# A nanobody against a bacterial anti-sigma factor antagonist

The target, a bacterial anti-sigma factor antagonist: MEIKLETINNITILNVEGDIFAEDSMKLKDALDKLFQSNKIKVILNLDKTNVISSVGLGVILAALIKFRKYSGDICLCLVKDFVKKVLKTTKVDNIVEAYENVAAAVEALS

The starting nanobody, numbered sequentially along its chain: QVQLQESGGGLVQAGGSLRLSCAASGNISSIYYMGWYRQAPGKEREFVAAISDDGNAYYADSVKGRFTISRDNAKNTVYLQMNSLKPEDTAVYYCASLLYDYWGQGTQVTVSS

All structures and binding effects described here are predicted; none come from measurements.

## Round 1: I31L and D101E

The binder's I31, in CDR1, has no steady partner, while its D101, in CDR3, rests against target F21 and A22 and hydrogen-bonds to S54 and the A22 backbone. It seems that I31L and D101E together are highly favorable to predicted binding, and the variant becomes the working design.

E101 keeps all those contacts and also lies against target S54, while L31 stays out of contact. Glutamate's extra methylene probably improves the fit, although the two swaps are not tested apart.

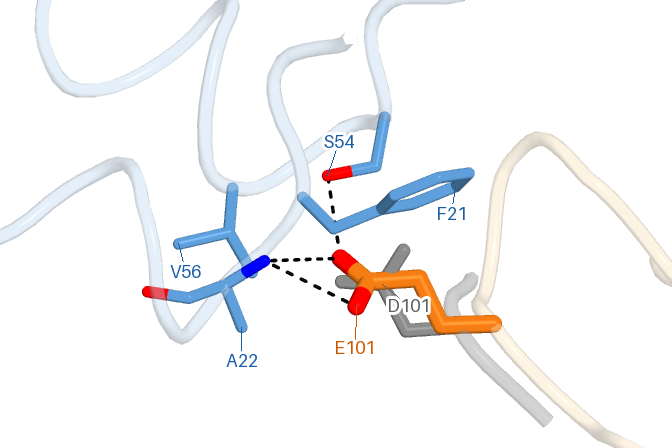
D101E beside target F21, A22 and S54, with the old side chain gray, the new one orange and target residues blue. Only one of the repeated predictions is pictured each time, with dashes for its possible hydrogen bonds; the text goes by what most predictions agree on, which may be fewer bonds.

## Round 2: L99A and E101S

L99, in CDR3, lies along target S54 and S55 and hydrogen-bonds to S55 through its backbone; E101 bonds to A22 and S54. Within the binder, L99A and E101S sharply decrease predicted affinity, and both are dropped.

No reliable complex emerges. Alanine gives up most of leucine's surface, and serine may be too short to replace glutamate's hydrogen bonds.

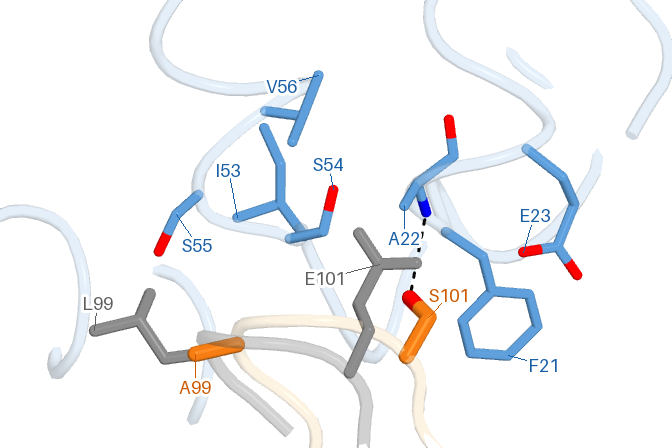
L99A and E101S near target F21, A22, S54 and S55.

## Round 3: Y58V and E101F

Y58, in CDR2, covers the target's helical residues D82, F83 and K86, and E101 holds the patch around F21. If the binder undergoes Y58V and E101F, its complex is predicted to form far less readily, so the working design stands.

The binder's placement becomes uncertain. Valine lacks the breadth of a ring, and phenylalanine's side chain cannot hydrogen-bond, so two separate footholds may weaken at once.

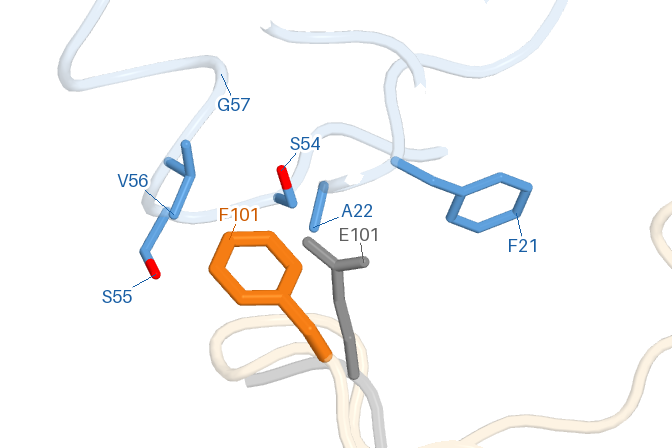
E101F near target F21, A22 and S54.

## Round 4: Y58K, L99I and Y100F

Y58 leans on target D82, F83 and K86, while L99 and Y100 both meet S55. What Y58K, L99I and Y100F do, basically, is greatly reduce modelled binding, and none is kept.

There is no trustworthy structure to inspect. The two CDR3 swaps are chemically mild, whereas Y58K replaces a ring with a positive charge near the target's own K86. That makes it a suspect, though it is not isolated.

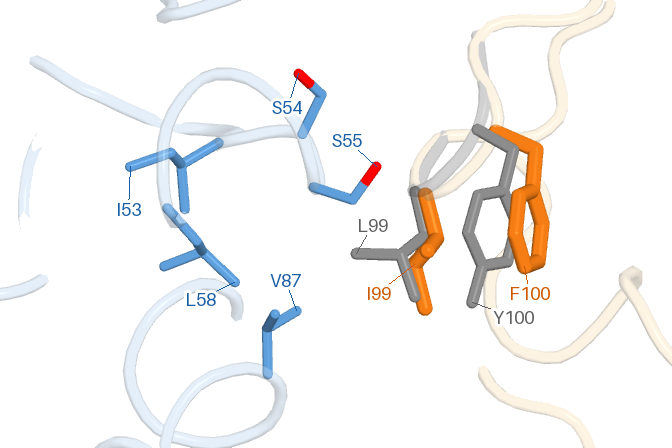
L99I and Y100F near target S54, S55 and V87, with the variant laid onto the earlier design's pose.

## Round 5: Y33S and Y58L

Y33, in CDR1, touches target F83 and V87 and hydrogen-bonds to T90; Y58 also touches F83. Placed in the working design, Y33S and Y58L appear highly unfavorable to predicted binding and are discarded.

The model finds no convincing arrangement. Losing both rings plausibly leaves the greasy side chain of target F83 poorly covered.

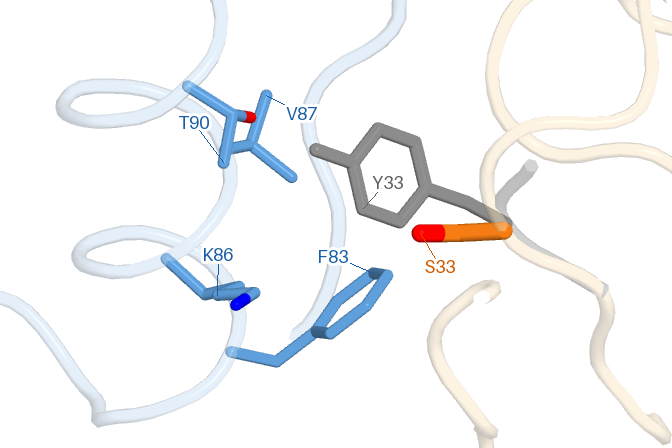
Y33S near target F83, V87 and T90, with the variant laid onto the earlier design's pose.

## Round 6: N56E and E101Y

N56, in CDR2, only grazes target K86, whereas E101 is closely engaged with F21, A22 and S54. The N56E and E101Y changes lower the binder's computed affinity steeply, and neither stays.

The pose is now in doubt. An acid near a lysine is chemically reasonable, so the likelier trouble is a bulky tyrosine in place of the hydrogen-bonding glutamate.

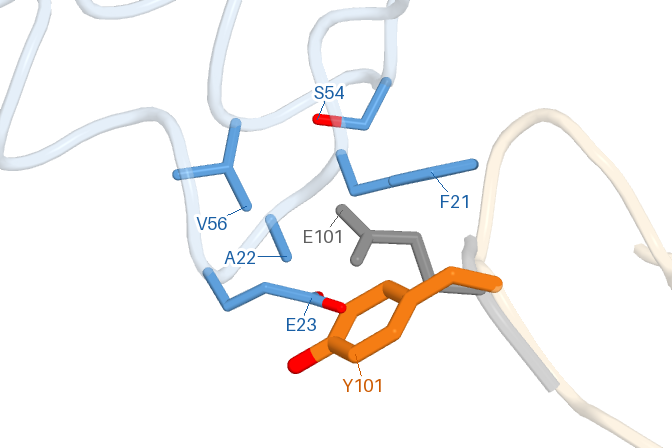
E101Y near target F21, A22 and S54.

## Round 7: Y33M, Y58R and L98F

Y33, Y58 and the CDR3 residue L98 all meet target F83, and L98 also touches V52. With Y33M, Y58R and L98F, the complex is expected to form much less readily, leaving the working design unchanged.

No dependable pose results. Two rings give way to flexible chains while a leucine grows into a ring, which may spoil the fit around target F83 from several sides.

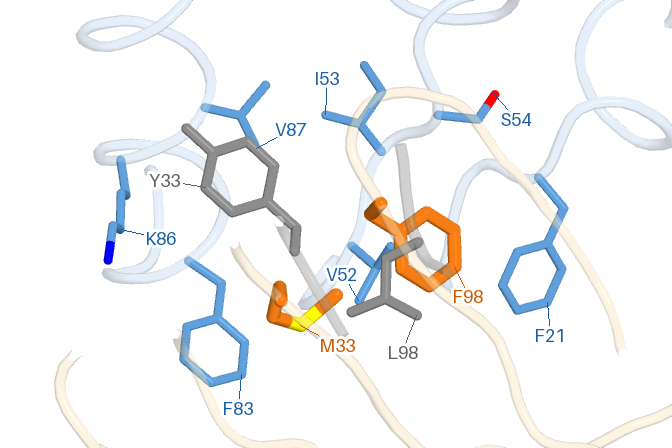
Y33M and L98F near target V52, F83 and V87.

## Round 8: Y100W and E101R

Y100 rests on target S55, next to the hydrogen bonds that E101 makes with A22 and S54. The predicted effect of Y100W and E101R is a large loss of binding, so both are set aside.

The binder cannot be placed with confidence. Arginine's side chain donates hydrogen bonds where glutamate's accepts them, a probable mismatch; tryptophan's share is unknown.

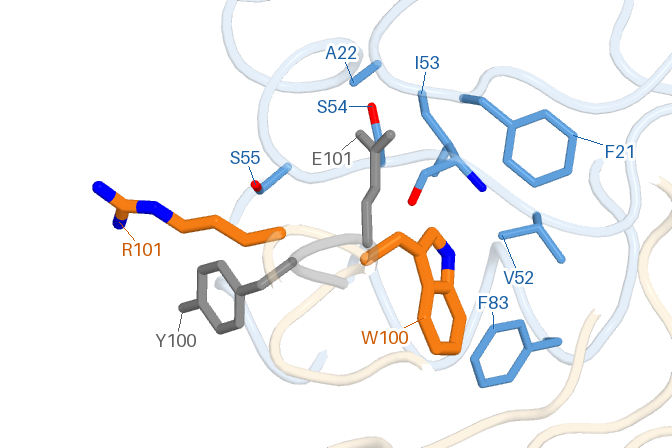
Y100W and E101R near target F21, A22, S54 and S55.

## Round 9: L99Y and E101N

L99 and E101 flank target S54, hydrogen-bonding to S55 and A22 respectively. It seems that L99Y and E101N are strongly unfavorable to modelled binding, and the working design stays.

The prediction settles on no clear complex. Tyrosine may crowd the backbone pairing with target S55, and asparagine, though polar, is shorter than glutamate and uncharged.

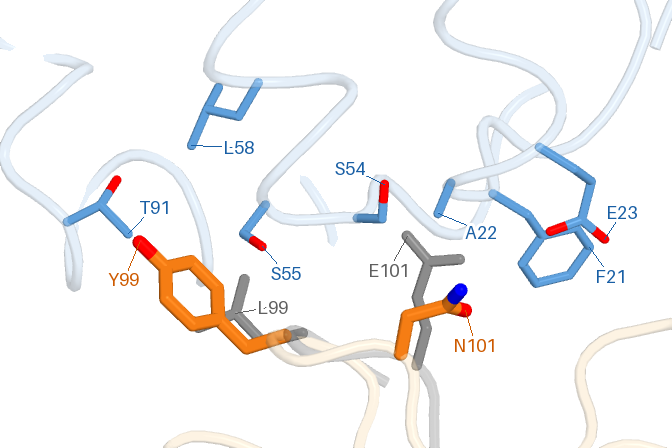
L99Y and E101N near target A22, S54, S55 and T91.

## Round 10: L31F, Y33F and E101D

L31 has no steady contact, Y33 offers its hydroxyl to target T90, and E101 spans F21, A22 and S54. Within the binder, L31F, Y33F and E101D leave predicted affinity about the same, and they are not adopted.

F31 stays clear of the target. F33 gives up the hydrogen bond but lies against target F83, K86, V87 and T90. D101 keeps F21 and the A22 backbone bond, yet loses S54. A gain at binder position 33 may be offsetting a loss at 101.

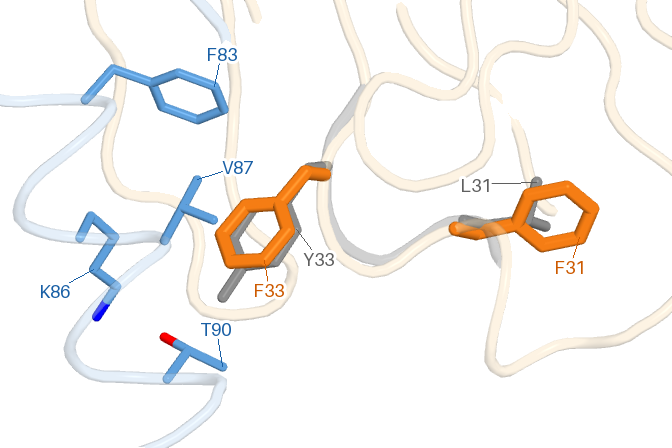
L31F and Y33F, shown with target F83, K86, V87 and T90.

## Round 11: Y33F and N56Q

Y33 touches target F83 and V87 and bonds to T90, while N56 just brushes K86. If the binder undergoes Y33F and N56Q, its complex is predicted to form more readily, and this becomes the working design.

F33 again spreads across target F83, K86, V87 and T90, while Q56 remains marginal. Elsewhere, the binder's S52 meets target K86 and its L99 reaches T91. The contacts suggest that a plain ring suits this largely nonpolar helical surface, although N56Q may contribute.

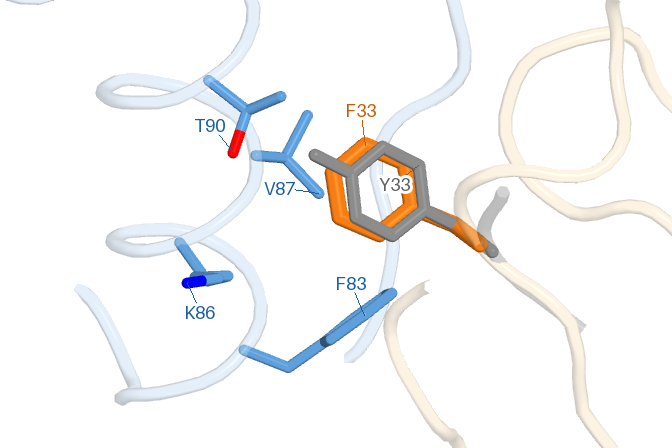
Y33F against target F83, K86, V87 and T90.

## Round 12: Y58F and E101F

Y58 covers target D82, F83 and K86, and E101 hydrogen-bonds to A22 and S54. What Y58F and E101F do, basically, is reduce predicted binding, so neither is carried forward.

F58 keeps the tyrosine's partners. F101 touches target F21, V52 and S54 but makes neither hydrogen bond, a likely cost. The binder's Q56 gains a bond to target K86, while F33, L98 and L99 lose touch with K86, V52 and T91 respectively. Since F101 fits in a complex here, Y58V probably contributed to the larger loss in round 3.

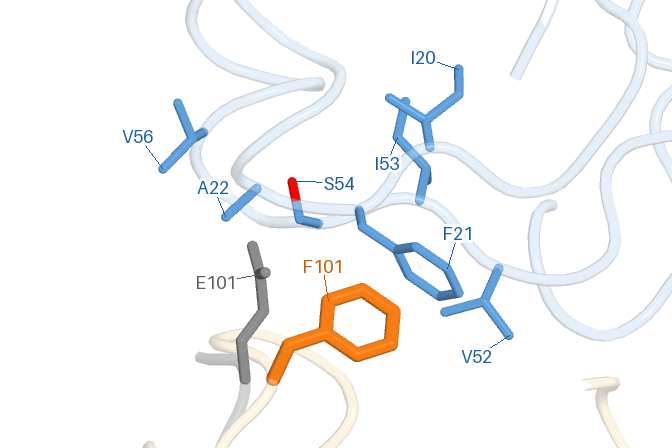
E101F near target F21, A22, V52 and S54.

## Round 13: F33W, Y100T and E101R

F33 sits on the target helix from F83 to T90, Y100 touches S55, and E101 bonds to A22 and S54. In the working design, F33W, Y100T and E101R appear very unfavorable to computed binding and are rejected.

No credible pose is found. The charge reversal at binder position 101, shared with round 8, could be enough, so little can be concluded about tryptophan or threonine.

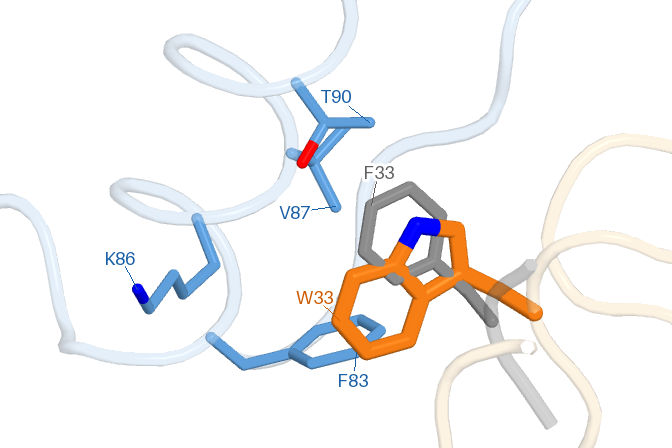
F33W near target F83, K86, V87 and T90.

## Round 14: S30L, Y32I and Q56D

S30 and Y32, in CDR1, have no steady partners, and Q56 only skims target K86. The S30L, Y32I and Q56D changes increase the binder's predicted affinity, and all three enter the working design.

D56 lies against target K86 and forms a salt bridge with it, joining the one that the binder's D54 makes from the start. L30 stays out of contact and I32 grazes target T90, while S52 and L99 lose their added contacts with K86 and T91. The new charge pair is the likeliest benefit, though it is not isolated.

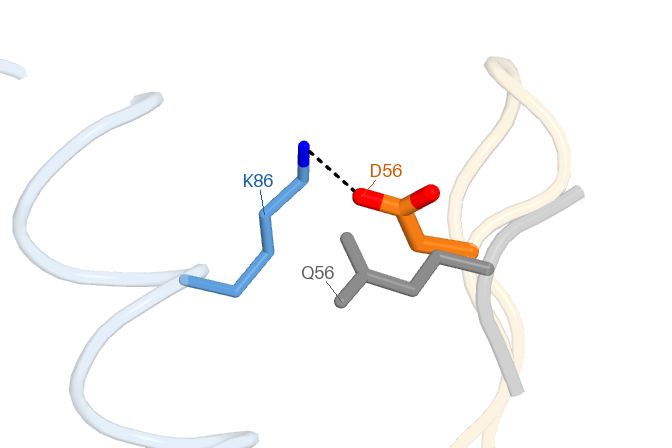
Q56D beside target K86.

## Round 15: F33L and L98Y

F33 covers target F83, K86, V87 and T90, and L98 fits against V52 and F83. Given F33L and L98Y, the complex is expected to form far less readily, and the working design holds.

L33 reaches only target F83 and V87, while Y98 gains no new partner. The binder's Y37, D56 and L99 also lose close contact with target D19, K86 and S54 respectively. Leucine probably covers too little of the helix, and the larger tyrosine may nudge the binder out of position.

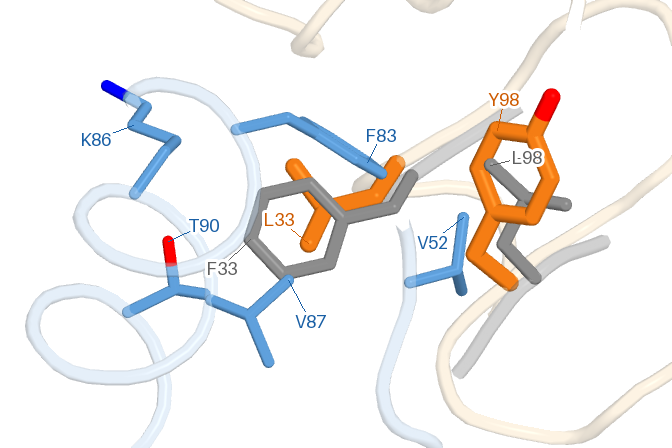
F33L and L98Y near target V52, F83, V87 and T90.

## Round 16: A50V, S52D and E101L

In CDR2, A50 touches target F83 and S52 brushes K86; in CDR3, E101 bonds to A22 and S54. What A50V, S52D and E101L do is cut modelled binding severely, so none is retained.

The docking is unreliable. Leucine cannot supply glutamate's hydrogen bonds, and valine may crowd target F83; the aspartate's effect cannot be separated from these.

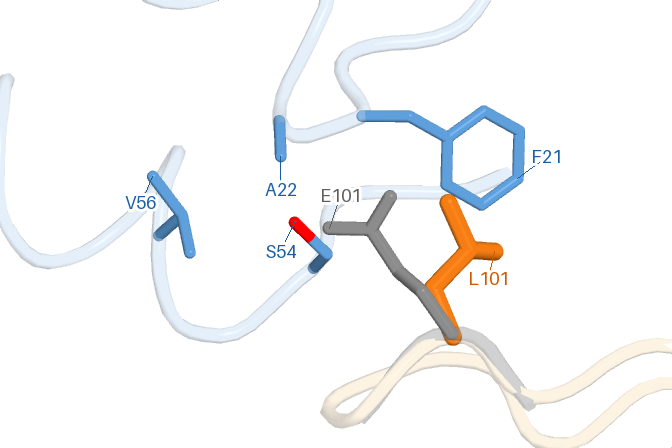
E101L near target F21, A22 and S54, with the variant laid onto the earlier design's pose.

## Round 17: Y58G and L99I

Y58 spans target D82, F83 and K86, while L99 lies along S54 and S55. It seems that Y58G and L99I are deeply unfavorable to predicted binding, and both are dropped.

I99 preserves the backbone bonds to target S55 and adds V87, but G58 makes only a faint contact with F83. The binder's S52 meets target K86, while D56 sits less closely against it and Y37 leaves V52. The missing ring is the more probable cause.

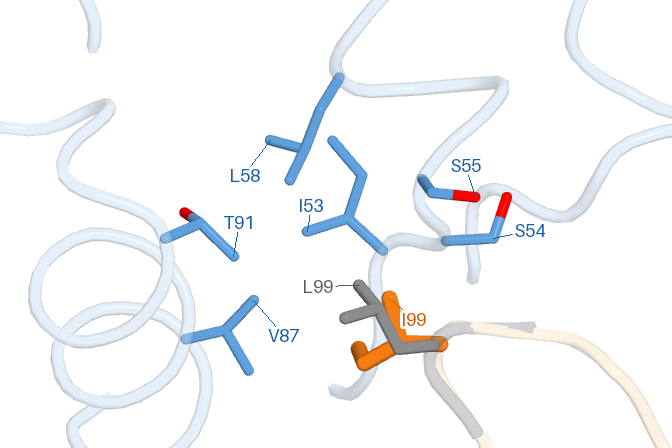
L99I near target S54, S55 and V87.

## Round 18: A50N and Y58K

A50 and Y58 both meet target F83, with Y58 also reaching D82 and K86. Within the binder, A50N and Y58K greatly decrease computed affinity and are not kept.

N50 still touches target F83, while K58 forms a salt bridge with D82 but abandons F83 and K86. The binder's framework residues Y37 and F47 lose target V52, L98 gains F21, and L99 trades S54 for T91. Binder E44 also approaches the like-charged target E2. A salt bridge apparently cannot offset this shifted fit and the loss of the ring.

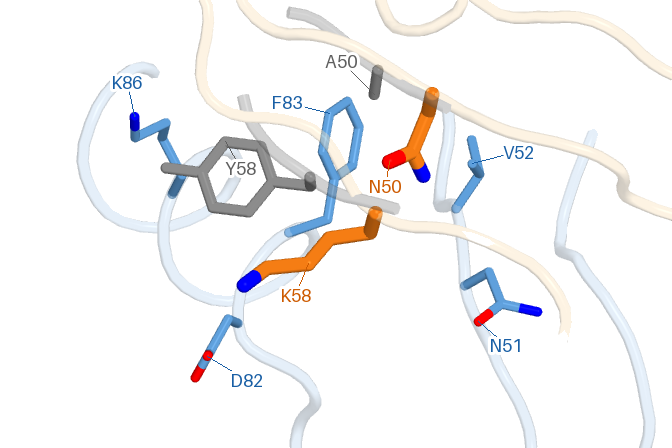
A50N and Y58K near target V52, D82, F83 and K86.

## Round 19: L98I and Y100L

L98 touches target V52 and F83, and Y100 rests on S55. If the binder undergoes L98I and Y100L, its complex is predicted to form much less readily, so the working design is unchanged.

I98 keeps both partners, but L100 hardly reaches target S55, and L99 no longer lies snugly against it. CDR3 may sit more loosely, though these modest shifts do not fully explain so large a loss.

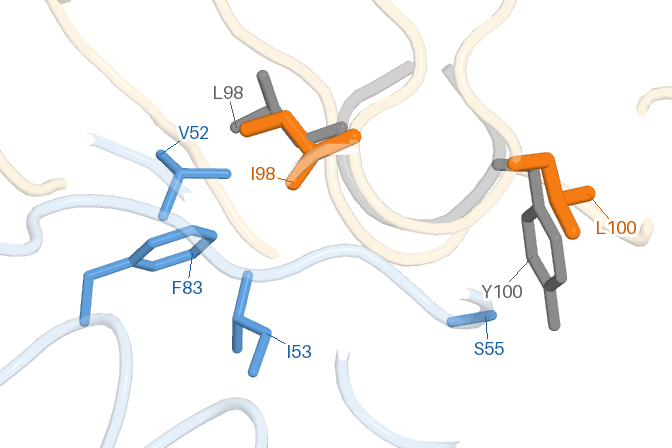
L98I and Y100L near target V52, S55 and F83.

## What this target wants from a binder

The best design is that of round 14, which carries S30L, I31L, Y32I, Y33F, N56D and D101E and is predicted, with a confidently modelled interface, to bind far better than the start.

Its sequence: QVQLQESGGGLVQAGGSLRLSCAASGNISLLIFMGWYRQAPGKEREFVAAISDDGDAYYADSVKGRFTISRDNAKNTVYLQMNSLKPEDTAVYYCASLLYEYWGQGTQVTVSS

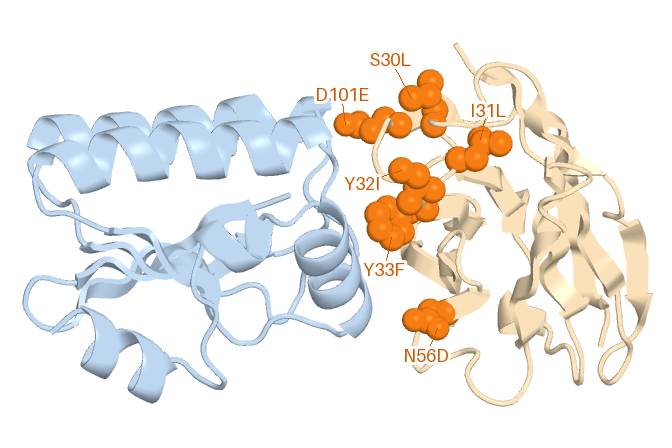
The whole final complex, with the target pale blue, the binder pale orange and the side chains that differ from the start as orange spheres.

Around target F83, the predictions favor a close nonpolar fit: phenylalanine at binder position 33, tyrosine at 58, leucine at 98 and a small alanine at 50. At neighboring target K86 they favor negative charge, supplied by the binder's D54 and D56.

At target F21, A22 and S54, they favor an acid at binder position 101, preferably glutamate, which hydrogen-bonds to both S54 and the A22 backbone. Beside it, the binder's L99 pairs its backbone with target S55, and Y100 rests on the same residue. The framework completes the interface: Y37, F47 and W103, never varied here, cover target D19, F21, N51 and V52 between them. Binder positions 30 to 32 make little direct contact.

The predictions argue against a non-acidic residue at binder position 101, against removing the ring at 33 or 58, and against casually reshaping 98 to 100. Because every round combines swaps, these preferences are inferred from recurring patterns, with the most consistent evidence at 58 and 101.